# Mutating a minibinder against a DinB family protein

The target is a DinB family protein from *Mucilaginibacter*.

Target sequence: MEFLLDIAKHTRLNFINLMDGLTIEQLNVIPQGFNNNIAWNFNHIVAAQQILCYVRGHVDTRIPLDKITKYQRGTSPDEFISEEELAYYKEQAFTLLETLKADVDAGIFNNYEAVTTMFGVTLNNVNDAIAYFVTHDNLHFGYALSLRRAVLAEAEQLESQNTINNN

Starting binder sequence: MPELTPNERRFLASQDGDALERFVERIVIEARERGLSLEDALDEARQRLENQGVSVAVAAVLISRVKAKLSQ

Backbone model:
Amino acid sequence: MEFLLDIAKHTRLNFINLMDGLTIEQLNVIPQGFNNNIAWNFNHIVAAQQILCYVRGHVDTRIPLDKITKYQRGTSPDEFISEEELAYYKEQAFTLLETLKADVDAGIFNNYEAVTTMFGVTLNNVNDAIAYFVTHDNLHFGYALSLRRAVLAEAEQLESQNTINNN
Amino acid sequence: MPELTPNERRFLASQDGDALERFVERIVIEARERGLSLEDALDEARQRLENQGVSVAVAAVLISRVKAKLSQ
Repeated sequence: MEFLLDIAKHTRLNFINLMDGLTIEQLNVIPQGFNNNIAWNFNHIVAAQQILCYVRGHVDTRIPLDKITKYQRGTSPDEFISEEELAYYKEQAFTLLETLKADVDAGIFNNYEAVTTMFGVTLNNVNDAIAYFVTHDNLHFGYALSLRRAVLAEAEQLESQNTINNN
Repeated sequence: MPELTPNERRFLASQDGDALERFVERIVIEARERGLSLEDALDEARQRLENQGVSVAVAAVLISRVKAKLSQ
């Protein structure tokens, strides 16, 4: 558990570093060929941790459920994600890792409801859920890297058009 | 009365929505074991969901489903 949560912490730090070079407007861009944006993917990994561990564990979530369902699997951004909202998830991303560690140590996940993921693996307990969400975090980080490349390419294209039109 | 948003509809149709429904069922069963009537147990579960930030629309659906299940 300790090592997996350390991986999750560094994945989330790297995800934040990925975002630091972009404006909030760019973090909300859905480039051609994509279904969501970088800010959505970050908030999604925070939401997924709560679903996989707490909703499946039959215990109260550690953030309001509406903040979780807003970014669940299968959603897409239907409204602008503000700097304030993103900042909330950035803070919770790390606080919730510490909270999860404490909750596992307290033994609150005794009623974990097994689930077979879309990946095909079955999660039978919270330790399985932790291993899974750590891999899931990295999947979304990789997707966000692709989004960032597309967003930056789109920004360069707009700059070229503006230079041409102003000339 | 409030309509479900598309995201709420998607959640309630998912395996995770099913898990939340079973959690609500368990809350209600535990309240019944404490001596509450079914109606009072459902009200307690509704209040708990709303205090956790569940919308009125989602809570109403979950409570209705659990009520129907436990009335059999």

All structures and binding outcomes here are computed predictions, not measurements.

## Trial 1: I27M

Does I27M make binding tighter, looser or the same? Looser, by prediction.

I27, in the binder's second helix, has no consistent contact with the target, and the methionine variant cannot be placed reliably. Contacts do not explain the loss, though isoleucine may support the binder's own fold. The starting design remains the current lead.

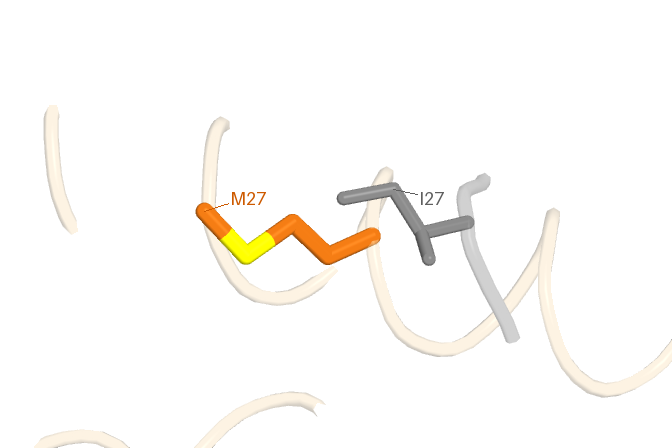
Close-up of I27M, with the old side chain gray and the new one orange; target residues, blue in close-ups, are too distant to appear here. Each close-up shows one of several predicted models, with close polar atoms joined by dashes; a bond that most other predictions lack is treated as absent in the text.

## Trial 2: R22L

Does R22L affect how the binder holds the target? It seems to: predicted binding weakens sharply.

R22, in helix 2, lies against target E113 and forms a salt bridge with it. Leucine has no charge to pair with glutamate, which probably accounts for the loss, although the variant's position on the target is too uncertain to confirm this. R22 stays.

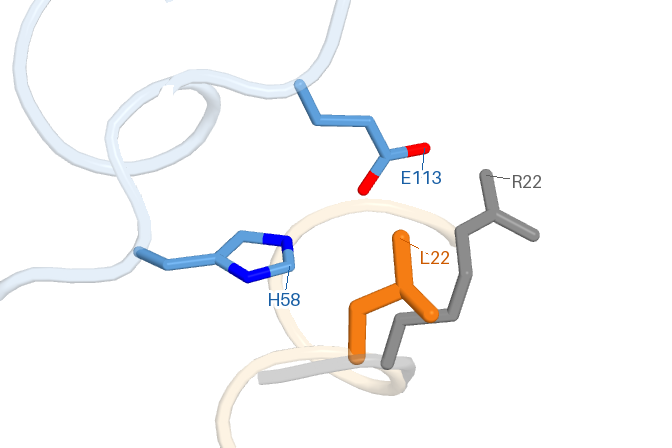
R22L laid onto the earlier design's pose, with target H58 and E113.

## Trial 3: F23H

Would the F23H variant bind better or worse than the current lead? Better, according to the prediction.

F23, in helix 2, rests on the target loop at H58, V59 and D60. Histidine still touches H58 and V59, and adds hydrogen bonds to D60 and the backbone of H58. Binder R10 also gains contact with target Q72. A ring that can hydrogen-bond seems to suit this polar loop better than a hydrocarbon ring does. F23H is carried forward.

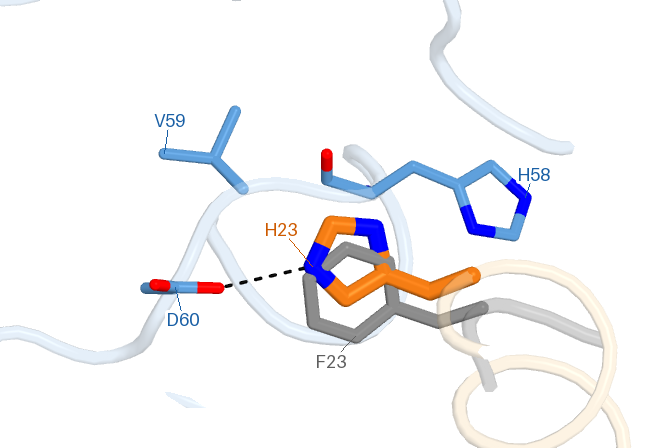
F23H beside target H58, V59 and D60.

## Trial 4: F11Y

Would F11Y hurt how the binder sticks to the target? Yes, it is predicted to hurt badly.

In the current lead, F11 of helix 1 contacts target L65, T69 and Q72. Tyrosine loses L65 and gains no hydrogen bond, suggesting that its hydroxyl fits poorly in this partly hydrophobic spot. Binder N7 picks up target T75, while binder R10 loses target Q72. F11 stays.

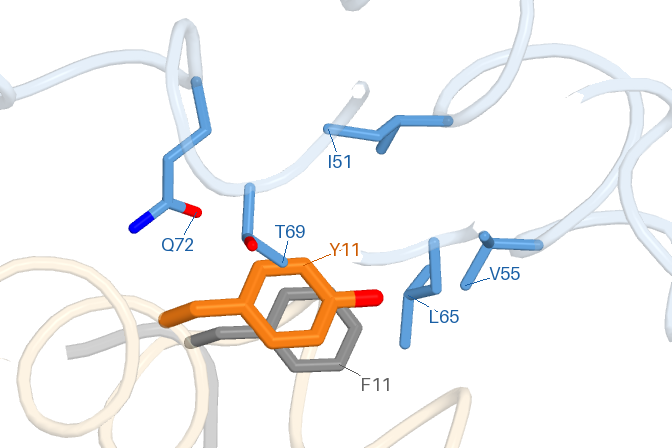
F11Y among target I51, V55, L65, T69 and Q72.

## Trial 5: A19L

What is the verdict on A19L: tighter, looser or the same? Much looser, as modelled.

The backbone of A19, in helix 2, hydrogen-bonds to target H58. Leucine reaches target R56 and E113, but that bond disappears, as does the one from binder Q15's backbone to target R56. The extra bulk may keep the helix from seating closely. The mutation is dropped.

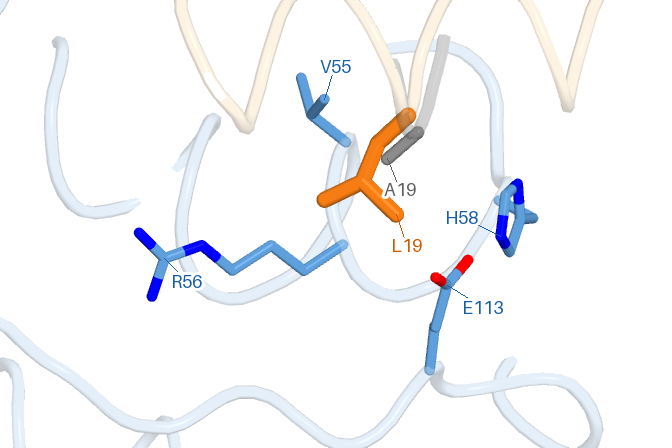
A19L with target V55, R56, H58 and E113.

## Trial 6: F11L

Does F11L change binding? It appears to: computed binding is far weaker.

Like tyrosine, leucine keeps target T69 and Q72 but loses L65. The backbone hydrogen bonds from binder N7 and Q15 to target Q72 and R56 also go, although N7 finds a new bond to the backbone of target S76. Hydrophobicity alone seems insufficient here, and the shape of the phenyl ring probably matters. F11 is retained.

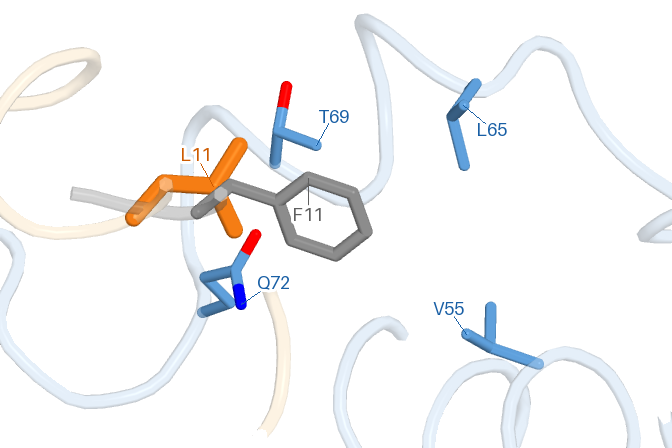
F11L with target V55, L65, T69 and Q72.

## Trial 7: R48K

Would R48K bind better or worse than the current lead? Far worse, the prediction says.

R48, in helix 3, forms a salt bridge with target D60, and so does lysine. The losses lie elsewhere: binder Q52's hydrogen bond to target T61, and the contacts of binder F11 and R10 with target L65 and Q72. Arginine's broad, flat end may set a geometry that charge alone cannot. R48 stays.

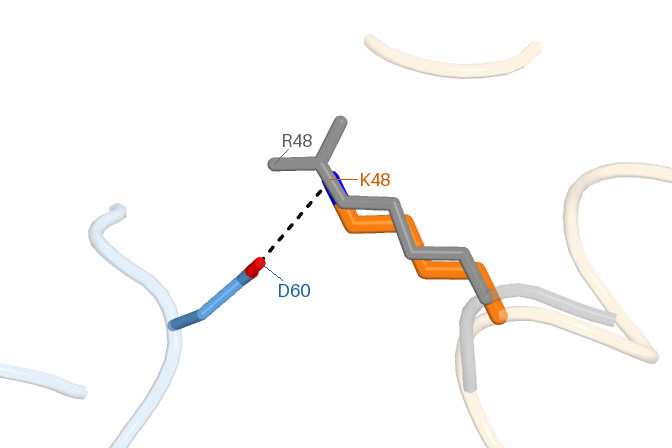
R48K beside target D60.

## Trial 8: D16V

Would D16V harm binding? Yes, a large loss is predicted.

D16, in helix 2, touches target I51 and forms a salt bridge with target R56. Valine preserves the I51 contact but cannot pair with arginine. Binder Q15's backbone bond to R56 and binder F11's contact with target L65 also vanish. The negative charge likely anchors this part of the helix, and D16 is kept.

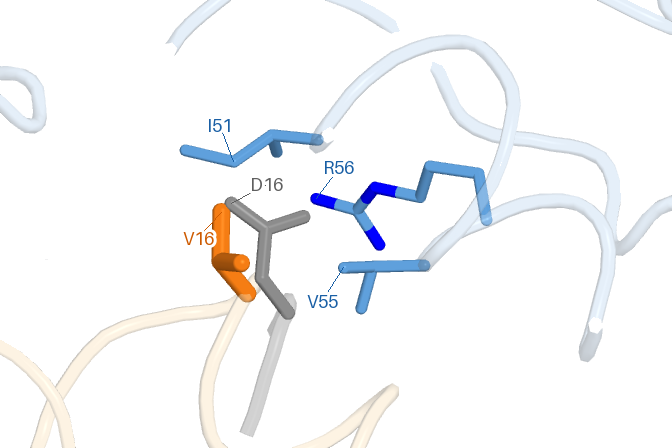
D16V with target I51, V55 and R56.

## Trial 9: D16W

Is binding tighter, looser or unchanged with D16W? It is predicted to be much looser.

Tryptophan also removes the charge that pairs with target R56, and it adds considerable bulk near target I51. No dependable arrangement of the complex emerges, so its contacts are unknown. The missing salt bridge is a plausible cause shared with valine. The current lead stands.

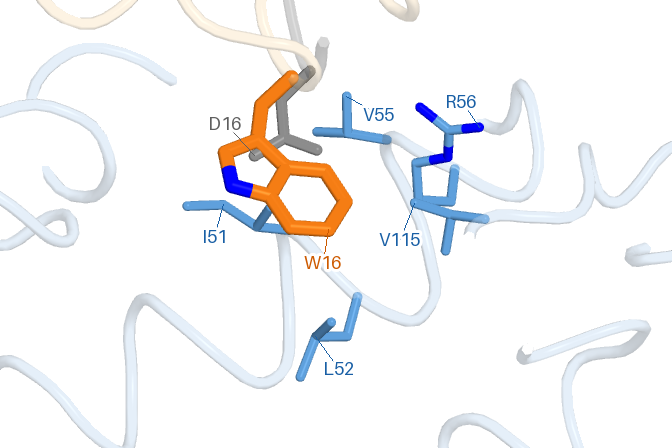
D16W with target I51, L52, V55, R56 and V115.

## Trial 10: R26F

Does R26F make a difference to binding? It seems to: modelled binding weakens.

R26, in helix 2, only grazes target H58 and N111, whereas phenylalanine settles against both. Farther away, binder N7 trades its backbone bond to target Q72 for contacts with T75, S76 and D78, and binder R10 and F11 lose target Q72 and L65. Closer local packing may come at the expense of helix 1's fit. R26 stays.

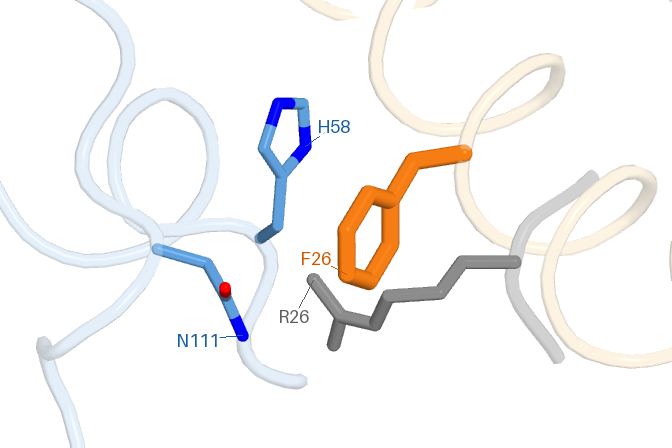
R26F beside target H58 and N111.

## Trial 11: Q52N

Would the Q52N variant bind better or worse than the current lead? It is expected to bind better.

Q52, in helix 3, touches target D60 and hydrogen-bonds to the side chain and backbone of target T61. Asparagine keeps these, while a backbone bond to target L65 and binder F11's contact with target Q72 drop out. The shorter amide may make the same bonds with less flexibility to give up, but the contacts alone do not explain the gain. Q52N joins F23H in the current lead.

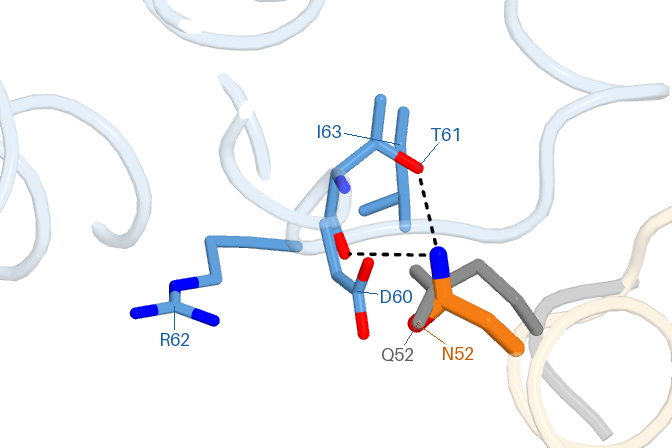
Q52N with target D60, T61, R62 and I63.

## Trial 12: Q15E

Would Q15E hurt the binder's grip? No, the prediction shows no real effect.

Q15, in helix 2, hydrogen-bonds to target R56 through its backbone, and glutamate does the same. The added charge forms no salt bridge, which may be why the swap matters so little. The current lead keeps Q15.

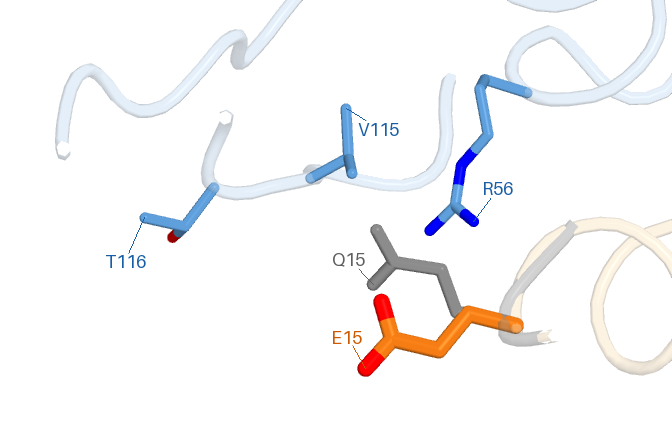
Q15E with target R56, V115 and T116.

## Trial 13: V54A

Does V54A leave binding tighter, looser or the same? Tighter, as computed.

V54, in a binder loop, rests against target L65, which alanine only brushes. Binder N52 regains its backbone-to-backbone hydrogen bond with L65, and binder G53 forms one with target D66. Binder F11 trades target L65 for Q72, which binder R10 releases. The smaller side chain probably lets the backbones approach each other. V54A is carried forward with F23H and Q52N.

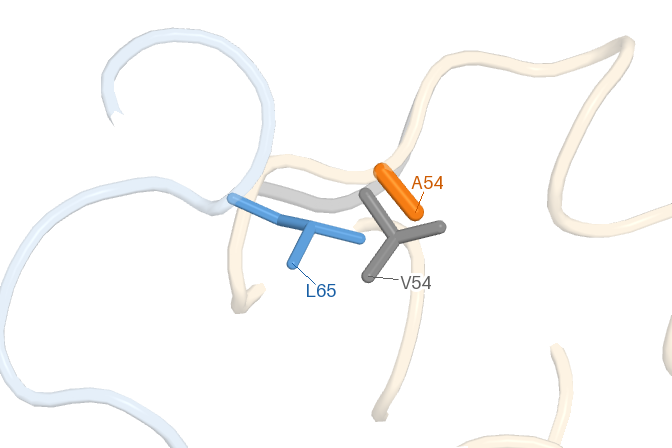
V54A beside target L65.

## Trial 14: A19L

Does A19L affect binding when made in the current lead? It seems to: predicted binding weakens.

Leucine touches target R56, E113 and V115, and binder Q15 also reaches V115. Yet, as in trial 5, the backbone bonds from binder positions 19 and 15 to target H58 and R56 are lost. The added packing apparently cannot replace them. A19 stays.

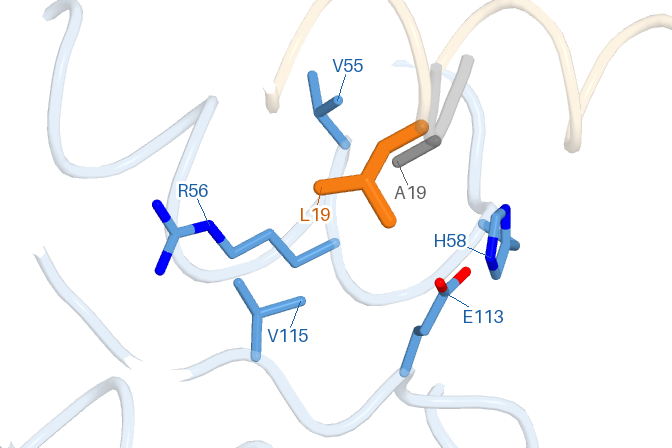
A19L with target V55, R56, H58, E113 and V115.

## Trial 15: A54L

Would A54L bind better or worse than the current lead? Much worse, by prediction.

Leucine presses against target L65 where alanine made slight contact. New contacts appear elsewhere, including a hydrogen bond from binder Q15 to target R73, but binder N7, Q15 and A19 lose their backbone bonds to target Q72, R56 and H58. Bulk in this loop may shift the whole binder, consistent with alanine also outdoing valine. A54 is kept.

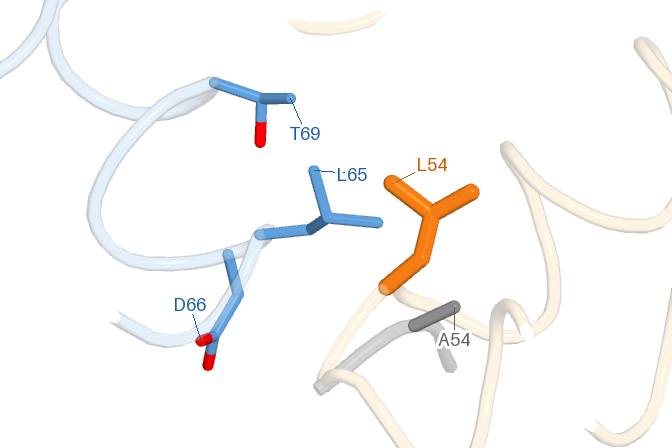
A54L with target L65, D66 and T69.

## Trial 16: N7Y

Would N7Y hurt how the binder sticks? Likely not: modelled binding is about the same.

N7, in helix 1, bonds to target Q72 through its backbone. Tyrosine retains that bond, touches target K70 and T75, and hydrogen-bonds to target D78. Binder R10 and F11 also gain interactions with Q72. The contacts do not explain why these additions bring no clear benefit. The mutation is not carried forward.

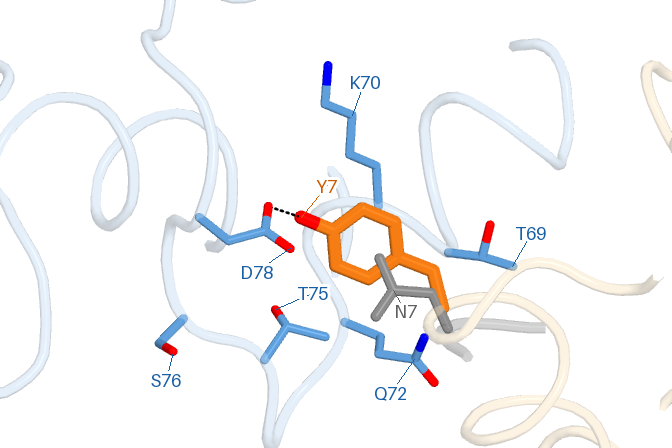
N7Y with target T69, K70, Q72, T75, S76 and D78.

## Trial 17: A19Y

What is the verdict on A19Y: tighter, looser or the same? Far looser, according to the prediction.

Tyrosine spreads over target V55, R56, E113 and V115, but gives up alanine's backbone bond to target H58. Binder Q15's backbone bond to target R56 goes too. Both leucine trials show the same losses, suggesting that large side chains here wedge helix 2 out of position. A19 stays.

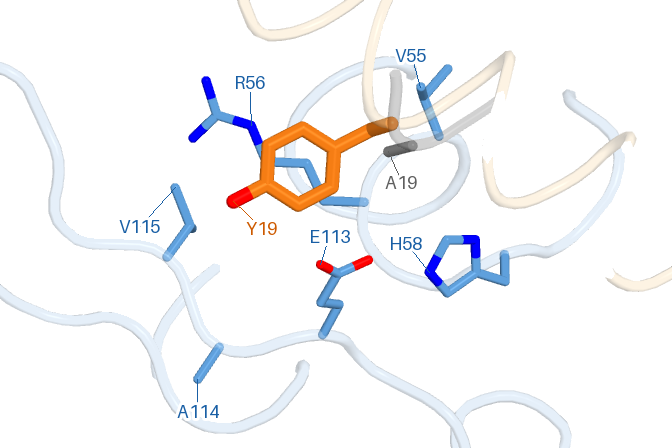
A19Y with target V55, R56, H58, E113, A114 and V115.

## The final design: F23H, Q52N and V54A

The best design overall carries F23H, Q52N and V54A. It is predicted to bind far better than the starting design, and its interface is modelled with confidence.

Final binder sequence: MPELTPNERRFLASQDGDALERHVERIVIEARERGLSLEDALDEARQRLENNGASVAVAAVLISRVKAKLSQ

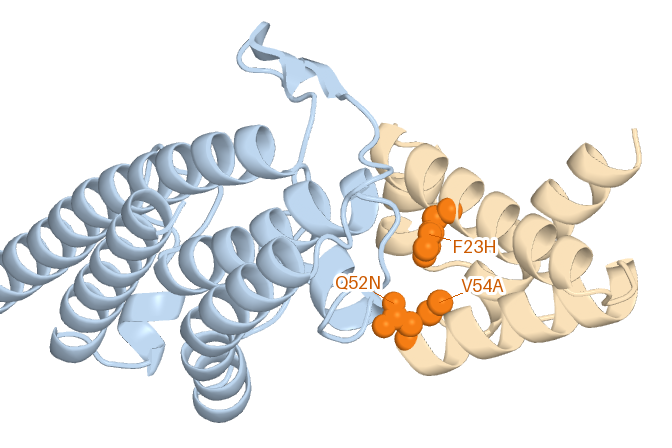
The whole final complex, with the target pale blue, the binder pale orange and the side chains changed by F23H, Q52N and V54A as orange spheres.

## What this target wants from a binder

The predictions favor polar partners for the target loop from H58 to T61. On the binder, that means histidine at 23 to bond with H58 and D60, arginine rather than lysine at 48 to pair with D60, and the short amide of asparagine at 52 to bond with T61. They also favor complementary charges, with binder D16 facing target R56 and binder R22 facing target E113.

Close backbone approach appears important as well. Alanine is the preferred residue among those tried at binder positions 19 and 54, probably because it leaves room for backbone hydrogen bonds with target R56, H58, L65 and D66. At binder position 11, phenylalanine is favored over tyrosine and leucine, and R26 and I27 each fare better than the one replacement tried. Binder positions 7 and 15, which bond through their backbones, tolerate tyrosine and glutamate respectively without clear gain.

The predictions argue against replacing salt-bridging residues with hydrophobic ones, and against adding bulk at binder positions 19 and 54. Extra side-chain contact is a poor guide to predicted binding on this target, especially when it costs a backbone hydrogen bond.